Changing an antibody Fv against a Mycobacteroides franklinii monooxygenase

The target was a monooxygenase from Mycobacteroides franklinii, with this sequence: MSEPIVFINMFELAADKVDAFLAGWKKRAEFMAEQPGFLSFRIHRAIVPGTRFQLVNIATWESIEALTTATGNDRFQSMVREAAAEFDAVAYPAVYHVALEV

Its site spanned a helical stretch, neighboring strands and the loop between them. The starting antibody Fv was: VH: EVQLVESGGGLVQPGGSLRLSCATSGFKFSHYKMSWVRQAPGKGLVWIGEVEPGDGSTNYTPSLKDQFTISRDNAKNTLYLQMNSLRAEDTAVYYCTRDEGGSKGLIFNGYDYWGQGTLVTVSS VL: DIQMTQSPSSLSASVGDRVTITCRASQDIYNGLNWYQQKPGKAPKLLIYYAKNLQSGVPSRFSGSGSGTDFTFTISSLQPEDIATYYCQQGFSTPYTFGQGTKLEIK

Structure prediction before any mutation:
Amino acid sequence: MSEPIVFINMFELAADKVDAFLAGWKKRAEFMAEQPGFLSFRIHRAIVPGTRFQLVNIATWESIEALTTATGNDRFQSMVREAAAEFDAVAYPAVYHVALEV
Amino acid sequence: EVQLVESGGGLVQPGGSLRLSCATSGFKFSHYKMSWVRQAPGKGLVWIGEVEPGDGSTNYTPSLKDQFTISRDNAKNTLYLQMNSLRAEDTAVYYCTRDEGGSKGLIFNGYDYWGQGTLVTVSS
Amino acid sequence: DIQMTQSPSSLSASVGDRVTITCRASQDIYNGLNWYQQKPGKAPKLLIYYAKNLQSGVPSRFSGSGSGTDFTFTISSLQPEDIATYYCQQGFSTPYTFGQGTKLEIK
Repeated sequence: MSEPIVFINMFELAADKVDAFLAGWKKRAEFMAEQPGFLSFRIHRAIVPGTRFQLVNIATWESIEALTTATGNDRFQSMVREAAAEFDAVAYPAVYHVALEV
Repeated sequence: EVQLVESGGGLVQPGGSLRLSCATSGFKFSHYKMSWVRQAPGKGLVWIGEVEPGDGSTNYTPSLKDQFTISRDNAKNTLYLQMNSLRAEDTAVYYCTRDEGGSKGLIFNGYDYWGQGTLVTVSS
Repeated sequence: DIQMTQSPSSLSASVGDRVTITCRASQDIYNGLNWYQQKPGKAPKLLIYYAKNLQSGVPSRFSGSGSGTDFTFTISSLQPEDIATYYCQQGFSTPYTFGQGTKLEIK
């Protein structure tokens, strides 16, 4: 039985591109929210100007398999290709377990 | 059209050094993790290492890390492999590769484009 | 390091045959498994990523399955142009490692 996982995707992009990126990201997030094994997401914007990662998405999924099935979906990948052509952003996705919680 | 073109291969004597280049075009090079993979004649594929698009951080196959250095020049869209203290066992075709993962929101590595390779022969 | 063991090392089959190649990882890699085709004198070409996802432009006769440690690559109906060596590769953790390859010939 797989434990839930935390997916974190950190984005490098210019601060003045954040609002446009978020508008496009909402559509992809809505698609992902309907996929099997999705639990939650929250995308965070930087407070301090000059922060390297202007956006950080934190999501939870039932399993790595659920996440990788959803990200491998052709429709999701088509949306990602369209977004990459529009924005000068670099993504750093990774998965985690909770190591400590208070 | 995505293109990766390796150059700089050739004949080198044992103990020698060589720098390989991989010229890229048709994609935003600065957004992609890039890697080197080699294949000795008649043998399988061996991963050498990778370089991150952002801060230029590198990872290497542990047995190779003291011998090889990977770097990138985002202004020239070029990936480099510096090879030192070469031995006969380093004779191989050297490929540069593009990691599709991060740009596709993928957490696992995969190499969607490969160059045609450049041959390095280490021989007396 | 994660070891990848491919079976068989070589195989001969006739046009139209169903061909199956297996790959075993020395530890759980989830679905972080890729399949590549390498024709003689050419660079490898990605066919399948995430164990079962077909790369764009790859014919549907190619497929993959499995997760965890045991993976299978299948050609449903072998074609003459499928003569190649096939490699599995784990993309789960560095150093990324390849299987030793399976040389496919047509009899």

Residues are numbered sequentially along each chain; antibody residues are marked VH or VL, and all others belong to the target. In the starting model, CDR-H3 reached the helices and strands, CDR-H1 met the loop around Asp88, and the VL loops lay along Ile64 to Gly72. All structures and binding effects were computed, not measured, and may be mistaken.

1. VH p.His31Leu / VL p.Asn53Ser was computed to be favorable and was carried forward. In CDR-H1, histidine had hydrogen-bonded to Asp88 and the Ala89 backbone, whereas nonpolar leucine rested against Ala84 and Asp88. In CDR-L2, the shorter serine gave up a hydrogen bond to the Gly72 backbone. Elsewhere, VH Glu100 gained a salt bridge to Arg81. Neither change could be credited alone.

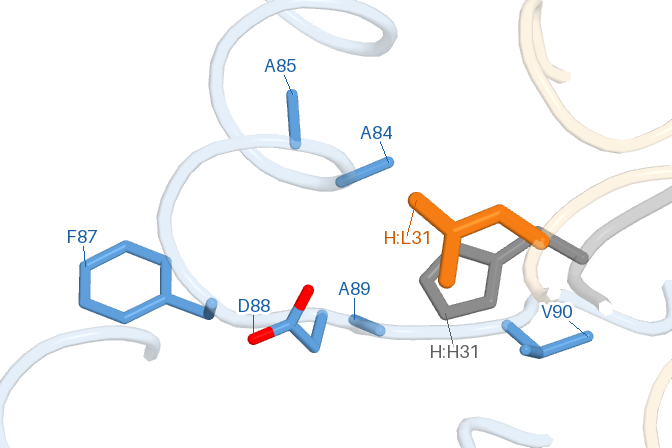
VH p.His31Leu near Ala84 and Asp88, with the old side chain gray, the new one orange and target residues blue. Each close-up shows one of several predicted models, with close polar atoms joined by dashes; some don't hold up in repeat predictions, and the text doesn't count them.

2. With VH p.Leu31His / VH p.Glu100Lys, predicted binding was weaker than for the best design so far. Histidine recovered its hydrogen bond to Asp88, but the charge reversal in CDR-H3 removed the salt bridge to Arg81, and lysine found no lasting partner. Losing that charge pair plausibly contributed, though it was not tested separately.

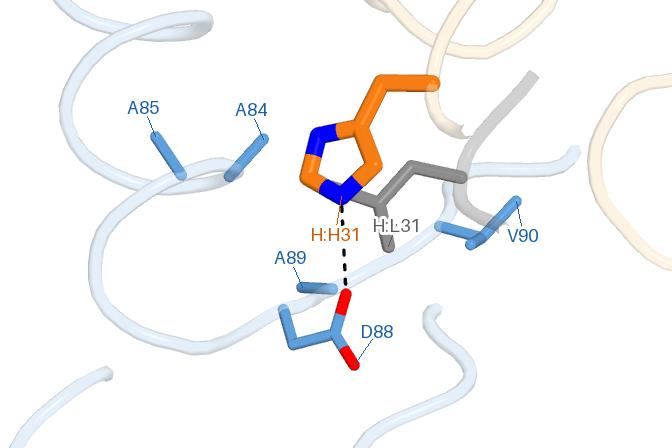
VH p.Leu31His beside Ala84 and Asp88.

3. VH p.Lys104Thr brought a predicted gain and was kept. The CDR-H3 lysine had lain against Gln77 and Arg81, placing like charges close together. Neutral threonine still touched Arg81 and hydrogen-bonded to Gln77 through both side chain and backbone, while VH Asp112 gained a salt bridge to Arg81. Relief of charge repulsion is a likely explanation.

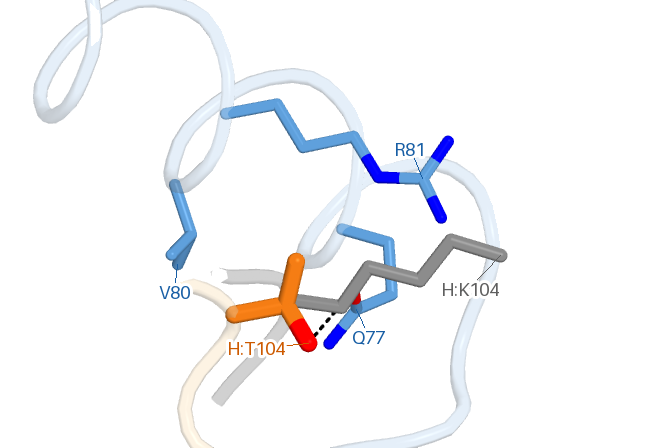
VH p.Lys104Thr with Gln77, Val80 and Arg81.

4. VH p.Leu31Glu made the design less likely to bind, by the model. Glutamate traded leucine's contact with Ala84 for Ala89 and Val90, including a hydrogen bond to the Ala89 backbone, but brought negative charge close to Asp88. The salt bridge from VH Glu100 to Arg81 also disappeared. The electrostatic cost probably outweighed the new contacts.

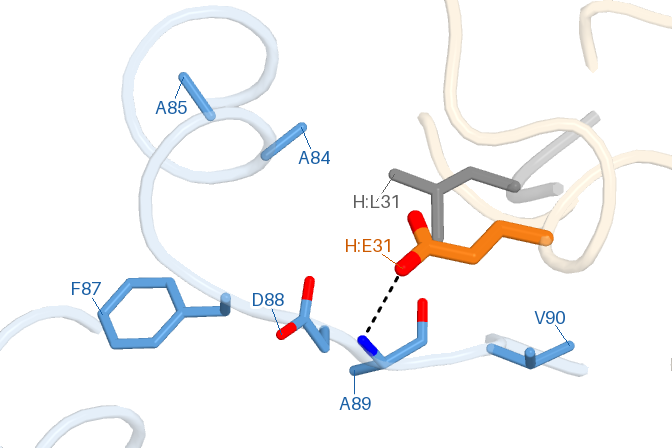
VH p.Leu31Glu near Asp88, Ala89 and Val90.

5. VH p.Lys28Asp / VH p.Ile107Met produced a large predicted loss. The CDR-H1 lysine had contacted Ala85 and formed a salt bridge with Asp88, and the CDR-H3 isoleucine had nestled among Phe7, Leu67, Thr68, Pro93 and Val95. The variant could not be placed reliably on the target, so its contacts are unknown. Repulsion from Asp88 and a poorer fit of flexible methionine are both possible causes.

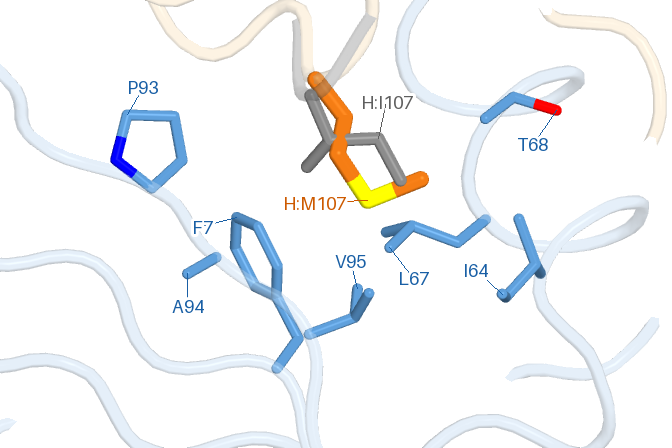
VH p.Ile107Met with Phe7, Leu67, Pro93 and Val95.

6. VH p.Lys28Tyr was computed to be unfavorable. Tyrosine stayed against Ala85 but lost lysine's hydrogen bond to that residue's backbone and its salt bridge with Asp88. This single change suggests that a positive charge beside the acidic loop was worth more than an aromatic ring.

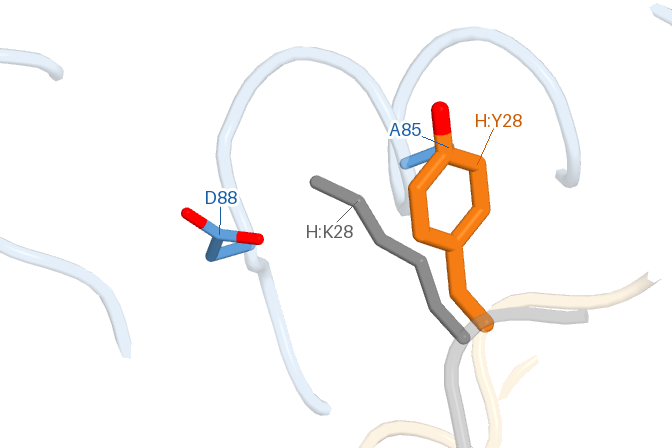
VH p.Lys28Tyr beside Ala85 and Asp88.

7. Predicted binding was much weaker with VH p.Phe108Tyr. Both rings at this CDR-H3 position lay against Ile64 and Thr68, so the contacts do not explain the result. One possibility is that the added hydroxyl was costly to bury without a hydrogen-bond partner.

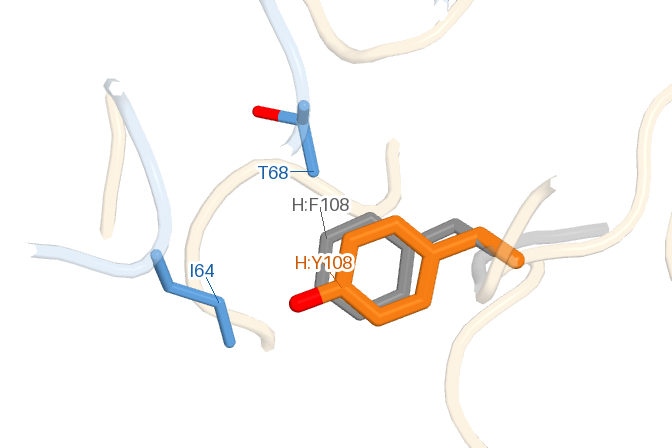
VH p.Phe108Tyr with Ile64 and Thr68.

8. VH p.Gly101Ser / VL p.Asn31Arg made the design more likely to bind, by the model, and both changes were retained. In CDR-L1, asparagine had hydrogen-bonded to Thr68. The longer, charged arginine kept that bond, added another to Thr69 and formed a salt bridge with Glu65. VH position 101 made no lasting contact before or after, but nearby VH Ser103 gained a hydrogen bond to the Ala91 backbone. Arginine offers the more direct explanation, although an effect on CDR-H3 shape cannot be excluded.

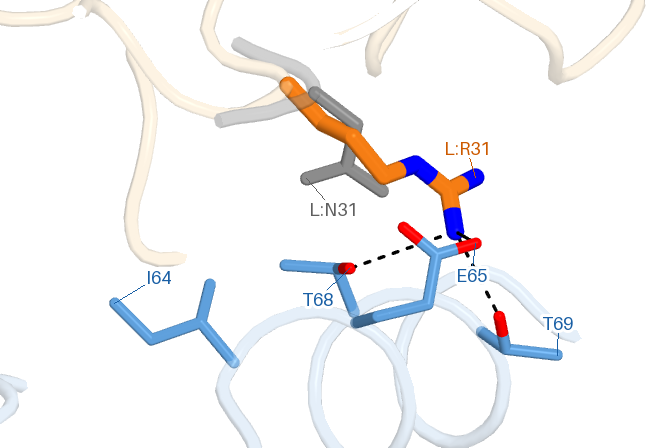
VL p.Asn31Arg near Glu65, Thr68 and Thr69.

9. VH p.Leu106Met led to a predicted loss. Leucine in CDR-H3 had touched both Thr71 and Gln77, whereas methionine retained only Gln77. The hydrogen bonds from VH Ser103 to Ala91 and from VL Arg31 to Thr68 also went. Branched leucine may have fitted this helical surface better than a flexible, linear side chain.

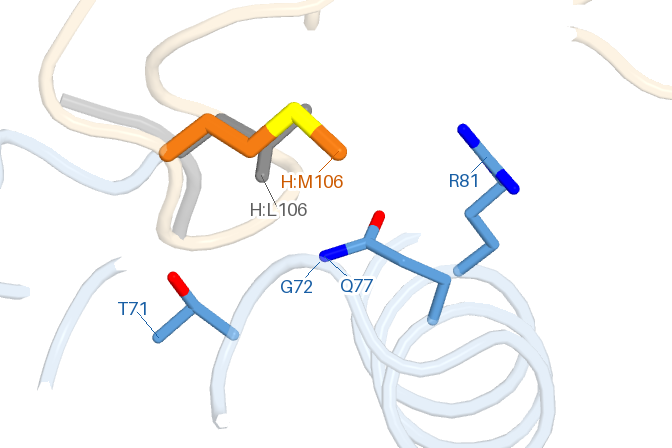
VH p.Leu106Met with Thr71 and Gln77.

10. VH p.Leu31His / VH p.Thr104Arg was computed to be unfavorable. Histidine stayed against Asp88 but exchanged Ala84 and Ala85 for Ala89 and Val90, and VH Lys28 lost its hold on Ala85. Arginine added a side-chain hydrogen bond to Gln77 but gave up threonine's contact with Arg81. Restoring positive charge in that area may have hurt, consistent with trial 3, but the two effects were not separated.

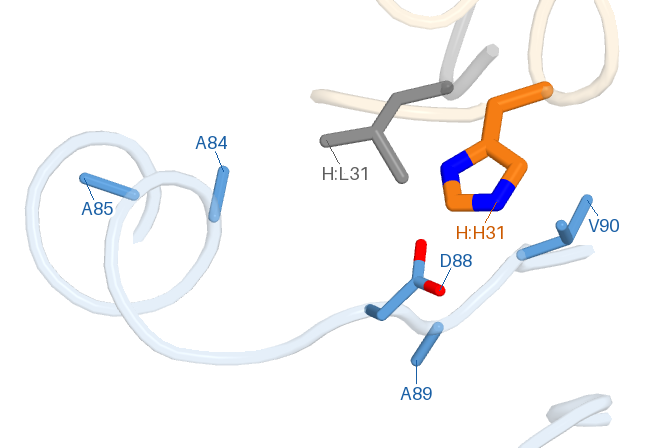
VH p.Leu31His among Ala84, Ala85, Asp88, Ala89 and Val90.

11. With VL p.Tyr49Ala / VL p.Tyr50His, predicted binding was stronger, making this the best design so far. Alanine removed the framework tyrosine's hydrogen bond to the Gly72 backbone. In CDR-L2, histidine only grazed Thr68, where tyrosine had rested against Thr68 and Gly72. These lost contacts do not account for the predicted gain; smaller side chains may have eased crowding.

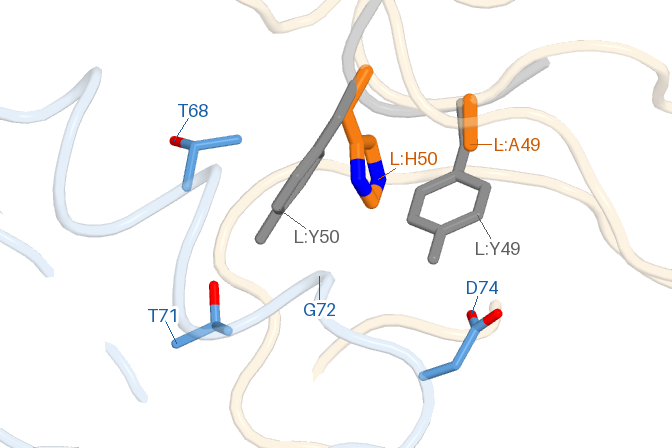
VL p.Tyr49Ala / VL p.Tyr50His near Thr68, Thr71 and Gly72.

12. VH p.Gly105Thr left the design less likely to bind, by the model. The CDR-H3 glycine had lightly brushed Phe7, Asn9, Thr71, Val80 and Pro93. Threonine pressed against Thr71, Phe76 and Val80 and hydrogen-bonded to Gln77. The closer contacts did not help, perhaps because the loop needed glycine's small size or backbone freedom between the helices and strands.

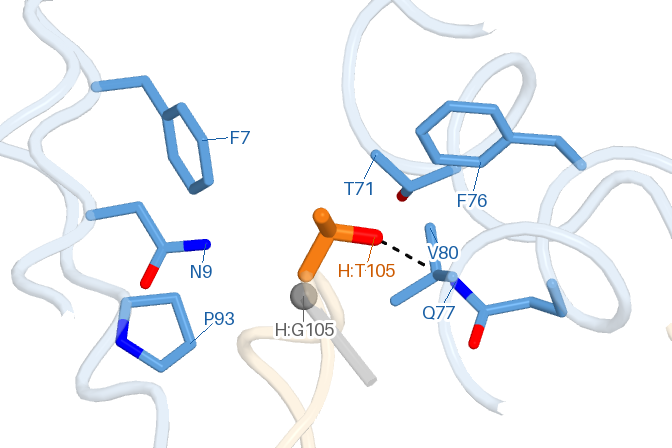
VH p.Gly105Thr among Thr71, Phe76, Gln77 and Val80.

13. VH p.Ser103Met / VH p.Thr104Trp was computed to be strongly unfavorable. Methionine replaced serine's hydrogen bond to the Ala91 backbone with packing against Ala84 and Ala89 through Ala91. Tryptophan kept the backbone hydrogen bond to Gln77 and spread beyond Arg81 onto Gln77, Val80 and Ala84. The lost polar bond or the added bulk in CDR-H3 could have been responsible.

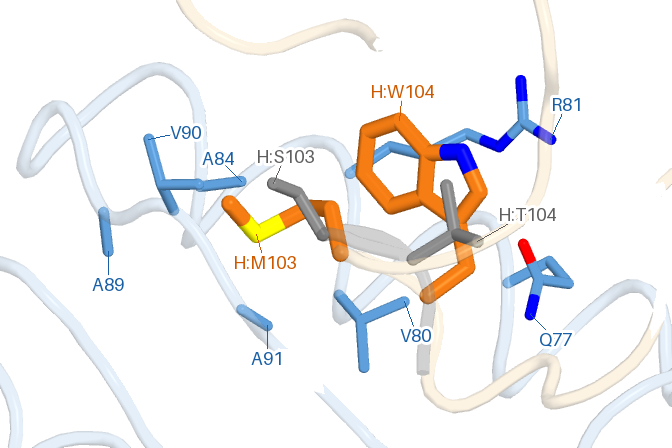
VH p.Ser103Met / VH p.Thr104Trp with Gln77, Arg81, Ala84 and Ala91.

14. VH p.Asp55Gln / VH p.Gly102Phe left predicted binding about unchanged and was not kept. In CDR-H2, glutamine gave up aspartate's salt bridge with Arg52 and only skimmed Glu12. In CDR-H3, phenylalanine lay against Tyr92 and Pro93, where glycine had scarcely reached Ala91 and Pro93. The effects may have cancelled, or both may have been small.

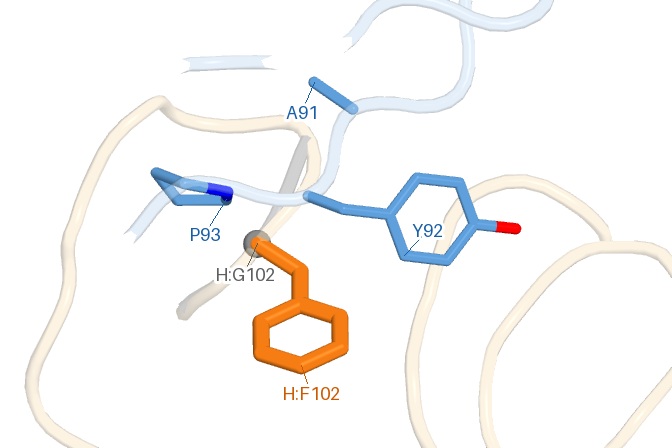
VH p.Gly102Phe beside Ala91, Tyr92 and Pro93.

15. VH p.Ser103Ile caused a large predicted loss. Isoleucine touched Ala84 but had no hydroxyl to maintain serine's hydrogen bond to the Ala91 backbone. New contacts elsewhere, including a hydrogen bond from the VH Gly54 backbone to Tyr92, did not compensate. This isolated change points to a preference for a small polar side chain at the strand.

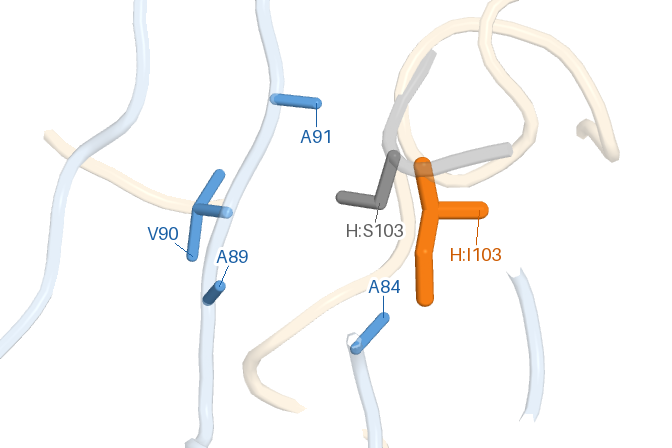
VH p.Ser103Ile near Ala84 and Ala91.

16. Predicted binding was far weaker with VH p.Ser103Pro. Proline lost the Ala91 hydrogen bond and made only glancing contact with Val80, Ala84 and Ala91. Its ring may have constrained the loop, but the missing bond was common to methionine, isoleucine and proline, making it the simplest inferred cause.

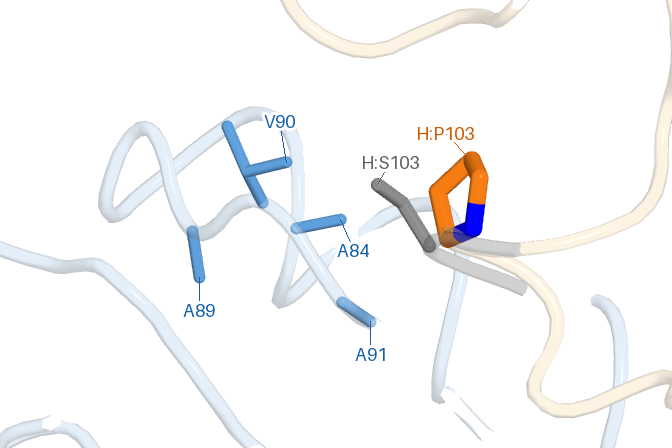
VH p.Ser103Pro with Ala84, Val90 and Ala91.

The best design overall came from trial 11, and its predicted binding was much stronger than that of the start. It carried VH p.His31Leu / p.Gly101Ser / p.Lys104Thr and VL p.Asn31Arg / p.Tyr49Ala / p.Tyr50His / p.Asn53Ser, and its interface was modelled with confidence.

Final sequence: VH: EVQLVESGGGLVQPGGSLRLSCATSGFKFSLYKMSWVRQAPGKGLVWIGEVEPGDGSTNYTPSLKDQFTISRDNAKNTLYLQMNSLRAEDTAVYYCTRDESGSTGLIFNGYDYWGQGTLVTVSS VL: DIQMTQSPSSLSASVGDRVTITCRASQDIYRGLNWYQQKPGKAPKLLIAHAKSLQSGVPSRFSGSGSGTDFTFTISSLQPEDIATYYCQQGFSTPYTFGQGTKLEIK

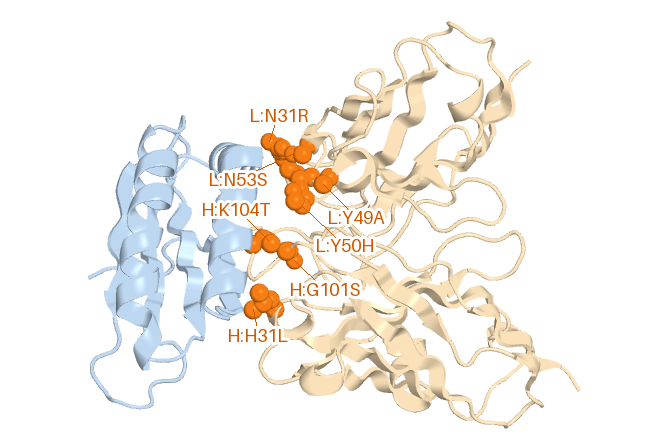
The whole final complex, with the target pale blue, the antibody pale orange and side chains that differ from the start as orange spheres.

Against this target, the predictions favor a closely fitted nonpolar center in CDR-H3: VH Leu106 on Thr71 and Gln77, VH Ile107 among Phe7, Leu67, Pro93 and Val95, and VH Phe108 on Ile64 and Thr68. Just before it, they favor small residues: VH Ser103 to bond with the Ala91 backbone, neutral VH Thr104 beside Arg81, and VH Gly105.

Around that center, the favored design paired opposite charges: VH Lys28 with Asp88, VH Glu100 and VH Asp112 with Arg81, VH Asp55 with Arg52, and VL Arg31 and VL Lys52 with Glu65. Leucine at VH 31 and smaller residues at VL 49 and 50 were also favored, although each entered with another change. The predictions argue against adding like charges near Asp88 or Arg81, putting a hydroxyl on VH Phe108, or enlarging VH Ser103 or VH Gly105, even when doing so creates new contacts.